Designing a nanobody against a bacterial ferredoxin domain

The target is a bacterial (2Fe-2S) ferredoxin domain-containing protein: MAPPLKAIGAEWQGAVLVCGKCTKKVGGGFGKKARTPLAKLLRKLLGLKKGRKAPLGIVETRCLGLCPKNAVAMIDARRPDQWLVVPKGADVAELAARIARVP

The starting nanobody, numbered sequentially along its chain: QVQLQESGGGLVQPGGSLRLSCAASGSISNFNLMGWYRQVPGKERELVATISINNDAYFADSARGRFTISRGNAKNTVYLQMNNLKPEDTAVYYCWSADLYPFLGETWGQGTQVTVSS

Predicted starting complex, target first:
């Protein structure tokens, strides 16, 4: 008989998915010198850490199938029907504030 | 529920400085984000600066280099130091707080007027 599935508890209320391929193509793309990956900078601005005990997970994914030039594709999984294209060098503070405001 | 009390607004000459304060009462979590927005009549409210509970700060382009933001030792007070003020900085400044835990939610202050005029 196959072993049963095991469920492990987590505290995520949602997830934000950030295209890793886009991140590589823009050389990180964000922060003061445009070299910080979007996912890393968002975690810093929101005070998040990796792991299942945070209220929100930020996950760097493989290619999402949308390959914008000079930008990073991102999905807030709480609104998965609306993808965001974040231009290299954009004001990430406004994006972080937007993410913090979504229930 | 978090309640916010701003102070420090007023009238100042161009080139002058002001320090805005915002005190949060009630519960905040380790995932609280605080900051300042400003609004000129007839325009949309715009972000000025944010600061995480861990003192990671970010600034809109219009504020970068002239403004600093800090959090008090107890984490429930936020300060916006505004230097080299220009007439374009004239606005109502709103303290803002949001928490990634939805039950703690989003809260706005009542606003404090900053006027930069000779």
């Amino acid at each position: 008989m196959a072993p049963p599935l095991k469920a492990i508890g987590a505290e995520w209320q949602g997830a934000v998915l950030v295209c890793g391929k886009c991140t590589k193509k823009v050389g990180g793309g964000f922060g003061k010198k445009a070299r910080t990956p979007l996912a890393k900078l968002l975690r810093k601005l929101l005070g998040l850490k990796k792991g299942r005990k945070a209220p929100l997970g930020i996950v760097e994914t493989r290619c999402l199938g949308l390959c914008p030039k000079n930008a990073v594709a991102m999905i807030d999984a709480r609104r998965p029907d609306q993808w965001l294209v974040v231009p290299k060098g954009a004001d990430v503070a406004e994006l972080a504030a937007r993410i913090a405001r979504v229930p | 529920q978090v309640q916010l009390q701003e102070s420090g607004g007023g009238l100042v000459q161009p080139g002058g400085s002001l320090r805005l304060s915002c005190a949060a009462s009630g519960s905040i979590s380790n995932f609280n984000l605080m900051g300042w927005y400003r609004q000129v009549p007839g325009k949309e409210r715009e972000l000025v600066a944010t600061i995480s509970i861990n003192n990671d700060a970010y600034f809109a382009d219009s504020a970068r280099g002239r403004f600093t933001i800090s959090r008090g030792n107890a984490k429930n007070t936020v300060y916006l130091q505004m230097n080299n003020l220009k007439p374009e900085d004239t606005a109502v400044y709103y303290c803002w707080s949001a928490d990634l835990y939805p039950f703690l939610g989003e809260t706005w202050g009542q606003g404090t007027q900053v006027t930069v005029s000779s």

Every structure and every change in binding described here comes from prediction rather than measurement.

The first step combines D56Y in the binder's CDR2 with L100Y in CDR3. Asp56 forms a salt bridge with target Lys44, and Leu100 lies against target Leu48, Pro55 and Ala100. According to the prediction, the variant binds worse than the starting design, which remains the template for further mutations. No reliable pose emerges, so neither tyrosine can be judged on its contacts.

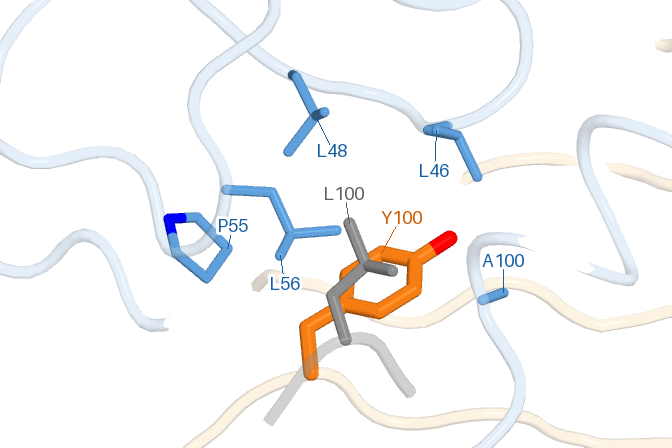
L100Y near target Leu48, Pro55 and Ala100, with the old side chain gray, the new one orange and target residues blue. Only one of the repeated predictions is pictured each time, with dashes for its possible hydrogen bonds; the discussion ignores those that don't recur across predictions.

Next come D56E, which lengthens the acid paired with target Lys44, and Y58H, which shrinks a ring resting on target Leu41, Leu45 and Ala93. The pair is predicted to reduce affinity. Again the placement is uncertain; keeping the negative charge at binder position 56 is apparently not enough.

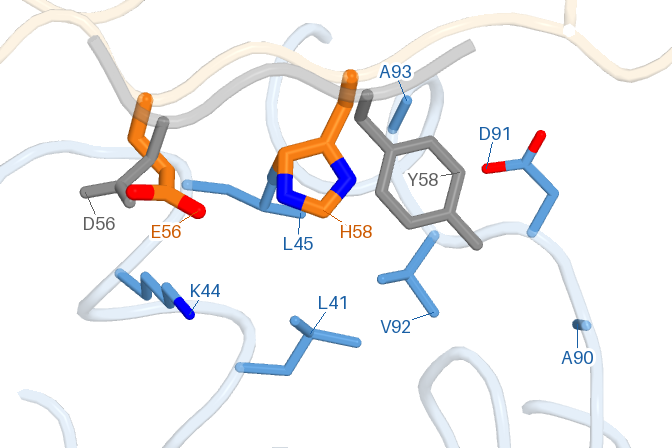
Y58H and D56E near target Leu41, Lys44, Leu45 and Ala93.

Y58I puts a branched aliphatic side chain in place of that same ring, while Y101W enlarges a binder residue touching target Pro55. These mutations presumably make the binder inferior to the template. Both add hydrophobic character, but without a dependable pose the cause stays open.

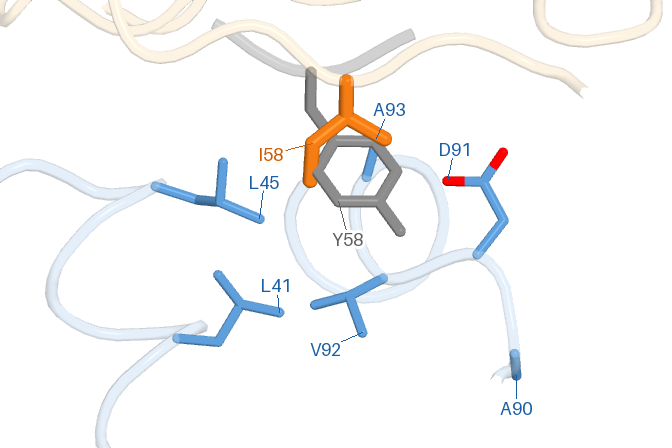
Y58I near target Leu41, Leu45 and Ala93.

The following step brings together S52N, L100Y and Y101G. Binder Ser52 only grazes target Lys44, Leu45 and Gly47, while Leu100 and Tyr101 both meet target Pro55. Predicted affinity is higher, and this variant becomes the template. Asn52 hydrogen-bonds to the backbone of target Lys44 and Leu45. Tyr100 bonds to the backbone of target Leu46 and packs against Leu46, Leu48, Leu56 and Ala100. Gly101 hardly reaches Pro55, and binder Leu33 picks up target Ala100.

A target helix ends at Leu46, and the last turn of a helix typically leaves carbonyls free for donors such as an amide or a phenol. Glycine may give the new tyrosine room, which could explain why L100Y fared differently in the first step, but the credit belongs to the three mutations together.

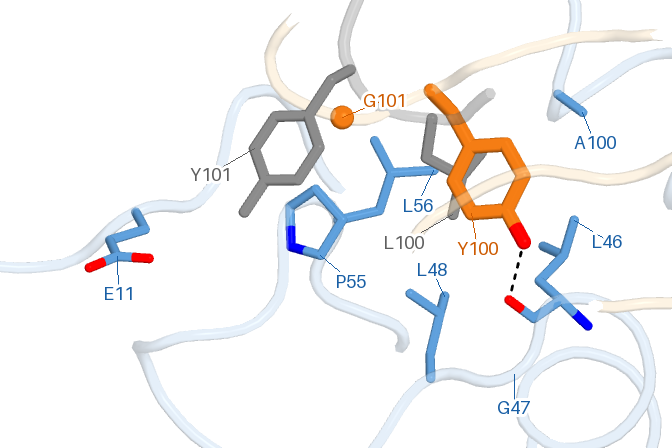
L100Y and Y101G near target Leu46, Leu48, Pro55, Leu56 and Ala100.

L33V shortens the CDR1 leucine that touches target Ala100, and D99S replaces a CDR3 aspartate that just brushes target Ala100 and Val102. The modelled complex is much less stable and has no well-defined pose. Such modest contacts hardly explain the drop; either residue might help shape the binding loops.

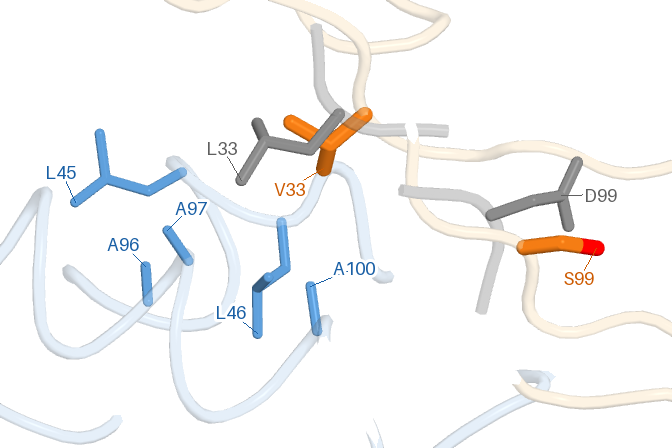
L33V and D99S near target Leu45, Leu46, Ala97 and Ala100.

F59K and G101M alter binder residues that sit at the edge of contact with target Asp91 and Pro55, respectively. After these mutations, the expected affinity is lower. Lys59 finds no steady partner. Met101 reaches target Gln13, Pro55 and Leu56, and binder Trp96 and Phe103 gain packing, while Leu33 loses target Ala100. The added contacts do not account for the result, though a loop that prefers glycine at 101 would.

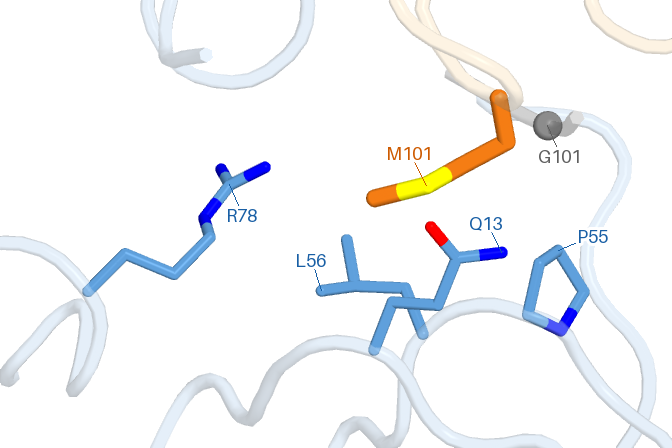
G101M near target Gln13, Pro55 and Leu56.

D99W puts a large ring at a marginal contact, and Y100H replaces the binder tyrosine bonded to the backbone of target Leu46. The prediction has this variant binding worse than the template. Neither new residue holds a steady contact, although binder Trp96 and Leu104 gain some. Histidine is probably too short to stand in for tyrosine, and the tryptophan may disturb the loop.

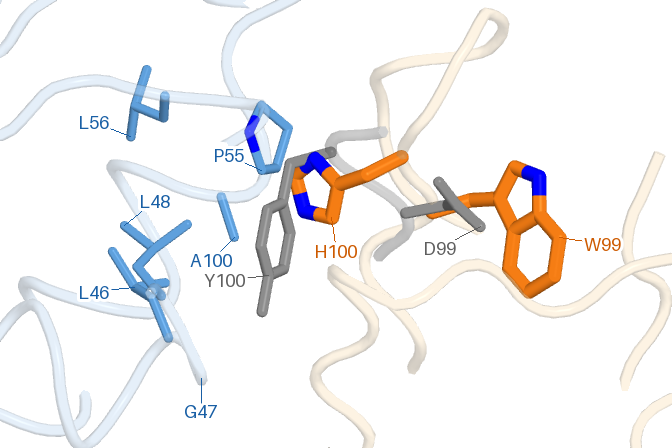
Y100H and D99W near target Leu46, Leu48, Pro55 and Ala100.

N52I and Y100T change both binder side chains that bond to the backbone of target residues 44 to 46. Together they are predicted to reduce affinity sharply, and no convincing pose remains. Isoleucine has no side-chain donor and threonine has little reach, so both attachments are probably lost.

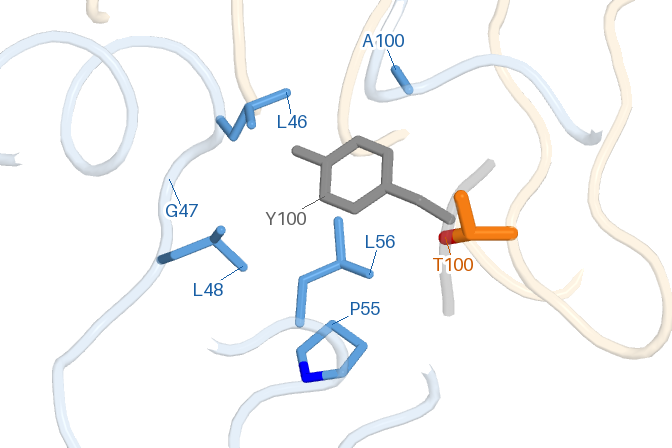
Y100T near target Leu46, Leu48 and Ala100, with the variant laid onto the template's pose.

D56Y returns, now with L104P in CDR3. Binder Asp56 still pairs with target Lys44, and Leu104 rests on target Val102. The resulting binder is presumably superior to the template, and both mutations are carried forward. Tyr56 packs against target Lys44 and Leu45, and Pro104 against target Pro103. Binder Trp96 gains target Arg101, while Phe31 loses target Leu48. A ring lying along the lysine's aliphatic stem may compensate for the exposed salt bridge, and proline may stiffen CDR3.

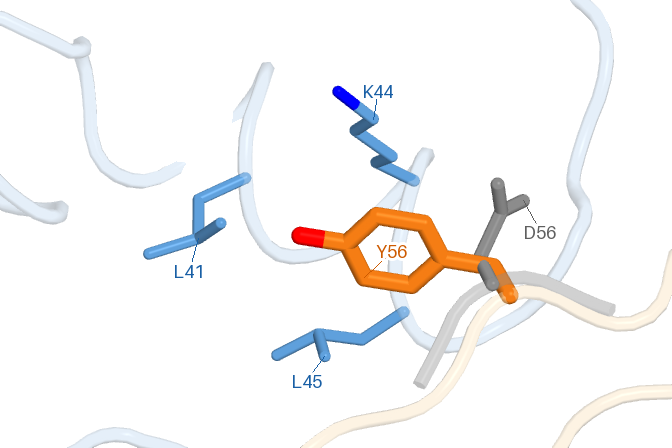
D56Y near target Leu41, Lys44 and Leu45.

Y56D puts the aspartate back in place of the ring on target Lys44 and Leu45, while P104R replaces the proline touching target Pro103. Predicted affinity is about the same, and the template is kept. The salt bridge returns, and Arg104 still packs on Pro103, although it comes near the like charge of target Arg78. Binder Tyr58 loses its packing on target Asp91. Either both positions are tolerant or the two effects cancel.

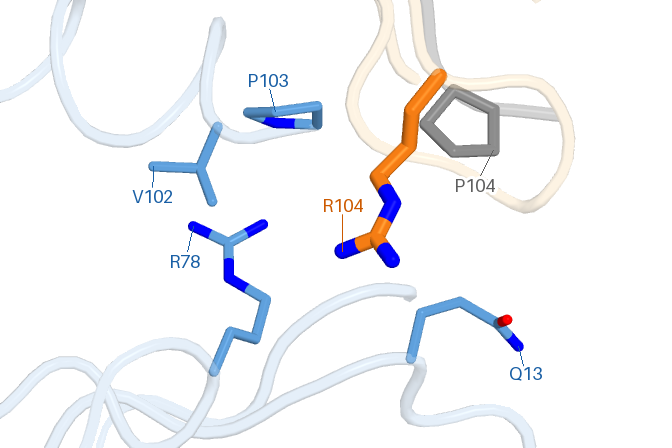
P104R near target Arg78, Val102 and Pro103.

The next pair is Y58L and D99F. In the current template, binder Tyr58 packs on target Leu45, Asp91 and Ala93 and hydrogen-bonds to Asp91; Asp99 merely skims target Ala100. The computed complex is far less stable. Leu58 keeps Leu45 and Ala93 but cannot bond to Asp91, and Phe99 makes no lasting contact. Binder Tyr37 also loses its hydrogen bond to target Glu94, and Phe31 and Ala98 lose packing. The missing polar bonds are a plausible cause, as is the removal of Asp99.

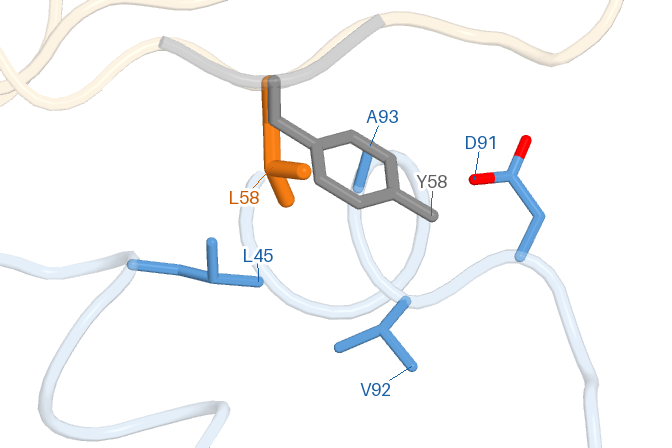
Y58L near target Leu45, Asp91 and Ala93.

Y58H replaces the same tyrosine, alongside A98L, where the binder's alanine touches target Ala100 and Arg101. After this step the predicted affinity is higher, and the variant takes over as template. His58 retains the Asp91 hydrogen bond and the packing on target Leu45 and Ala93. Leu98 lies against target Ala97 and Arg101. Binder Phe31 regains target Leu48 and Pro104 meets target Val102, while Leu33 loses target Ala100 and Tyr37 loses a bond to target Arg101. Binder Asp61 also no longer sits close to the like-charged Asp91.

Histidine seems to do the tyrosine's job in less space, while leucine may fill the surface beside Ala97 better. Y58H lost in the second step, so its value presumably depends on the mutations around it.

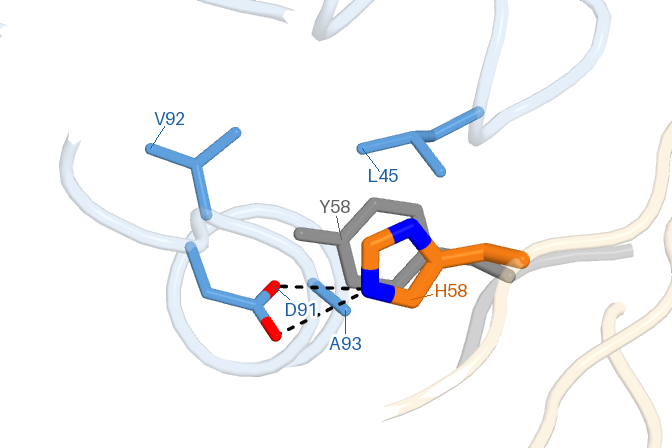
Y58H near target Leu45, Asp91 and Ala93.

F31V, N54R and Y100S come next. Binder Phe31 covers target Leu48 and Pro55, Asn54 is scarcely in contact with target Gly47, and Tyr100 bonds to target Leu46 while packing on it and Ala100. According to the prediction, binding is much worse. Val31 keeps only Pro55. Arg54 bonds to the Gly47 backbone but lies against positively charged target Lys49. Ser100 bonds to the Ala100 backbone instead of Leu46, and binder Asn52 loses its bond to target Leu45. The new hydrogen bonds apparently cannot offset the lost aromatic packing and the repulsion.

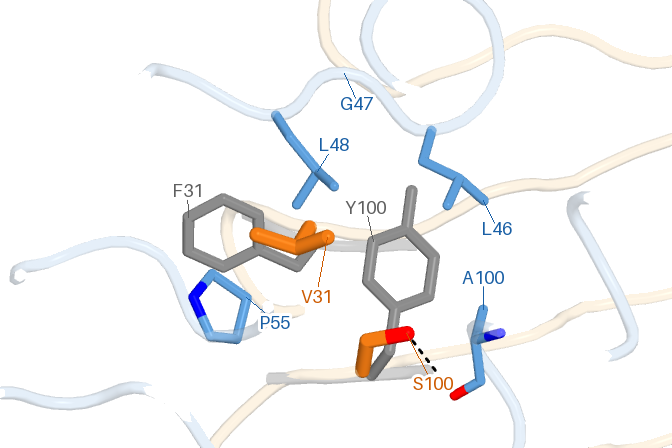
Y100S and F31V near target Leu46, Leu48, Pro55 and Ala100.

P104W enlarges the binder residue on target Val102, and E106T replaces the glutamate that forms a salt bridge with target Arg101. This combination is predicted to lower affinity greatly. Trp104 spreads over target Gln13, Leu56, Arg78 and Ala100, while Thr106 only grazes target Ala97. Neighboring contacts rearrange, with binder Leu98 leaving Arg101 and Tyr100 leaving Ala100. Losing the salt bridge may be costly, or the indole may push CDR3 out of place.

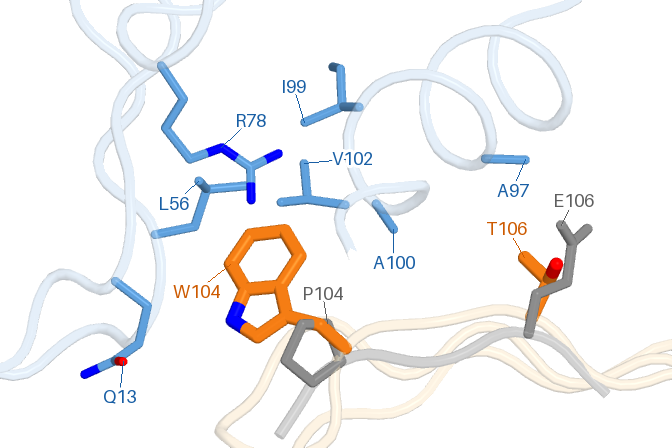
P104W and E106T near target Gln13, Leu56, Arg78 and Ala97, with the template laid onto the variant's pose.

Y56R and H58N replace the CDR2 rings that share target Leu45, the first also touching target Lys44 and the second bonding to target Asp91. The variant is presumably a weaker binder than the template. Both new residues keep the packing, but Arg56 brings a positive charge beside Lys44 and Asn58 misses the Asp91 bond. Either could outweigh the contacts gained by binder Leu33, Tyr37 and Leu47.

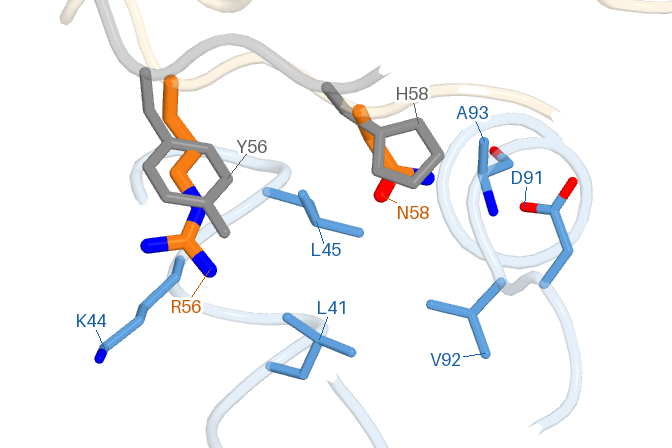
H58N and Y56R near target Lys44, Leu45, Asp91 and Ala93.

Y56A and Y100M remove the binder tyrosines on target Lys44 and Leu45 and on target Leu46 and Ala100. Predicted affinity is far lower. Ala56 touches only Lys44. Met100 packs well enough, on target Leu46, Pro55 and Ala100, but makes no backbone hydrogen bond, and binder Asn52 again loses its bond to Leu45. Hydrophobic bulk alone seems insufficient at position 100, though the truncation at 56 may contribute.

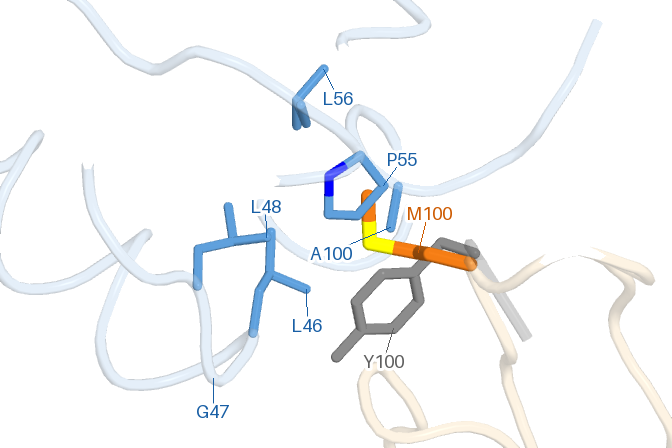
Y100M near target Leu46, Pro55 and Ala100.

N52H and Y100L again change the binder's pair of hydrogen-bonding partners for the backbone of target Lys44, Leu45 and Leu46. The modelled complex is much less stable, with no trustworthy pose. Leucine lacks the hydroxyl, and histidine may not reproduce the geometry of the asparagine amide.

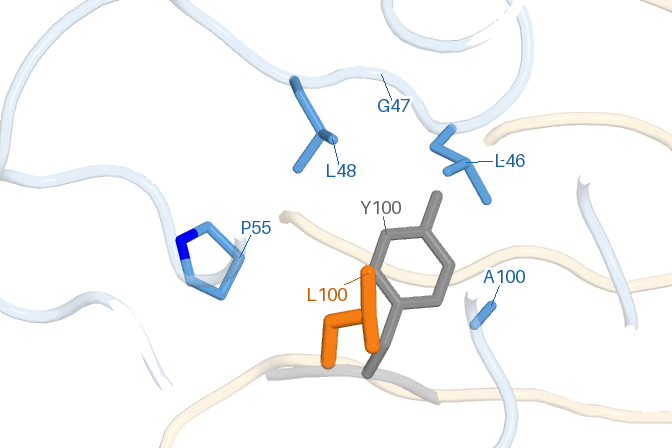
Y100L near target Leu46, Leu48, Pro55 and Ala100.

Y100L, removing the ring bonded to target Leu46, is then paired with F103D, at a binder position with no steady target contact. The expected affinity is far lower. Leu100 packs on target Pro55 and Ala100 but leaves Leu46, binder Asn52 loses its bond to target Leu45, and Asp103 stays off the interface. This points to the loss of Tyr100, although the aspartate could affect the loop indirectly. The recurring effect on Asn52 suggests that the two backbone attachments support each other.

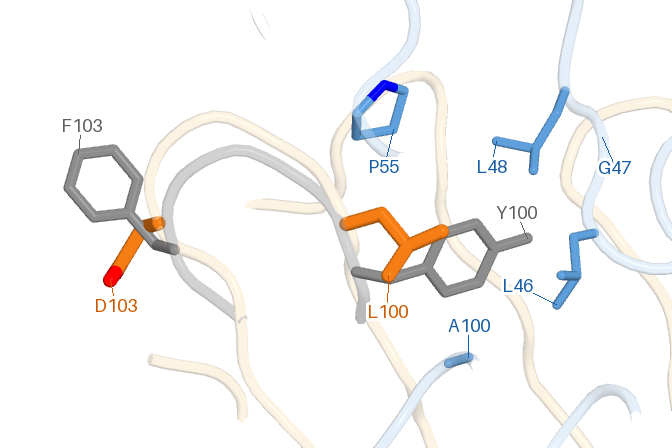
Y100L and F103D near target Leu46, Pro55 and Ala100.

The best design overall is the template from the twelfth step, carrying S52N, D56Y, Y58H, A98L, L100Y, Y101G and L104P. It is predicted to bind far better than the starting nanobody, with moderate confidence in the modelled interface.

Its sequence is: QVQLQESGGGLVQPGGSLRLSCAASGSISNFNLMGWYRQVPGKERELVATININNYAHFADSARGRFTISRGNAKNTVYLQMNNLKPEDTAVYYCWSLDYGPFPGETWGQGTQVTVSS

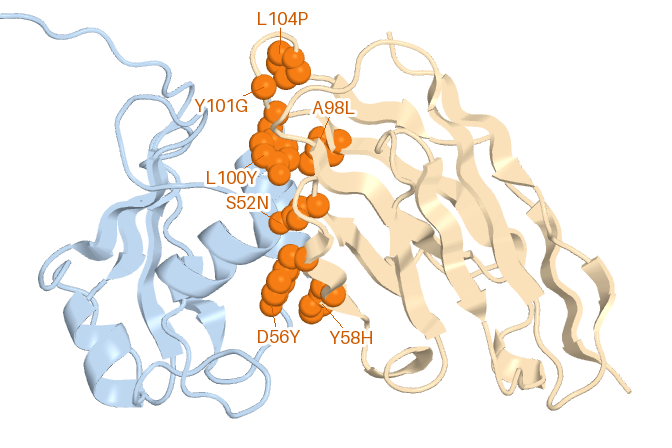
The final complex, with the target pale blue, the binder pale orange and the side chains that differ from the start as orange spheres.

The predictions favor a binder that hydrogen-bonds to the helix end at target Lys44 to Leu46 and covers the hydrophobic surface around it. That means asparagine at binder position 52 and tyrosine at 100, with glycine at 101, whose backbone bonds to target Gln13 in the final model. Position 58 suits a ring that can also bond to target Asp91, and 56 accepts tyrosine or aspartate against target Lys44. Binder Phe31 covers target Leu48 and Pro55, Trp96 and Leu98 pack on target Ala97, and Pro104 meets target Val102. Binder Tyr37 and Glu106 supply polar partners for target Glu94 and Arg101.

The predictions disfavor variants that replace Tyr100, Asn52 or Asp99, give up the interactions with target Asp91 or Arg101, or put arginine beside target Lys44 or Lys49. Large side chains at binder positions 101 and 104 add contacts without a predicted benefit. Since all these mutations came in combinations, the preferences hold best for this arrangement of residues as a whole.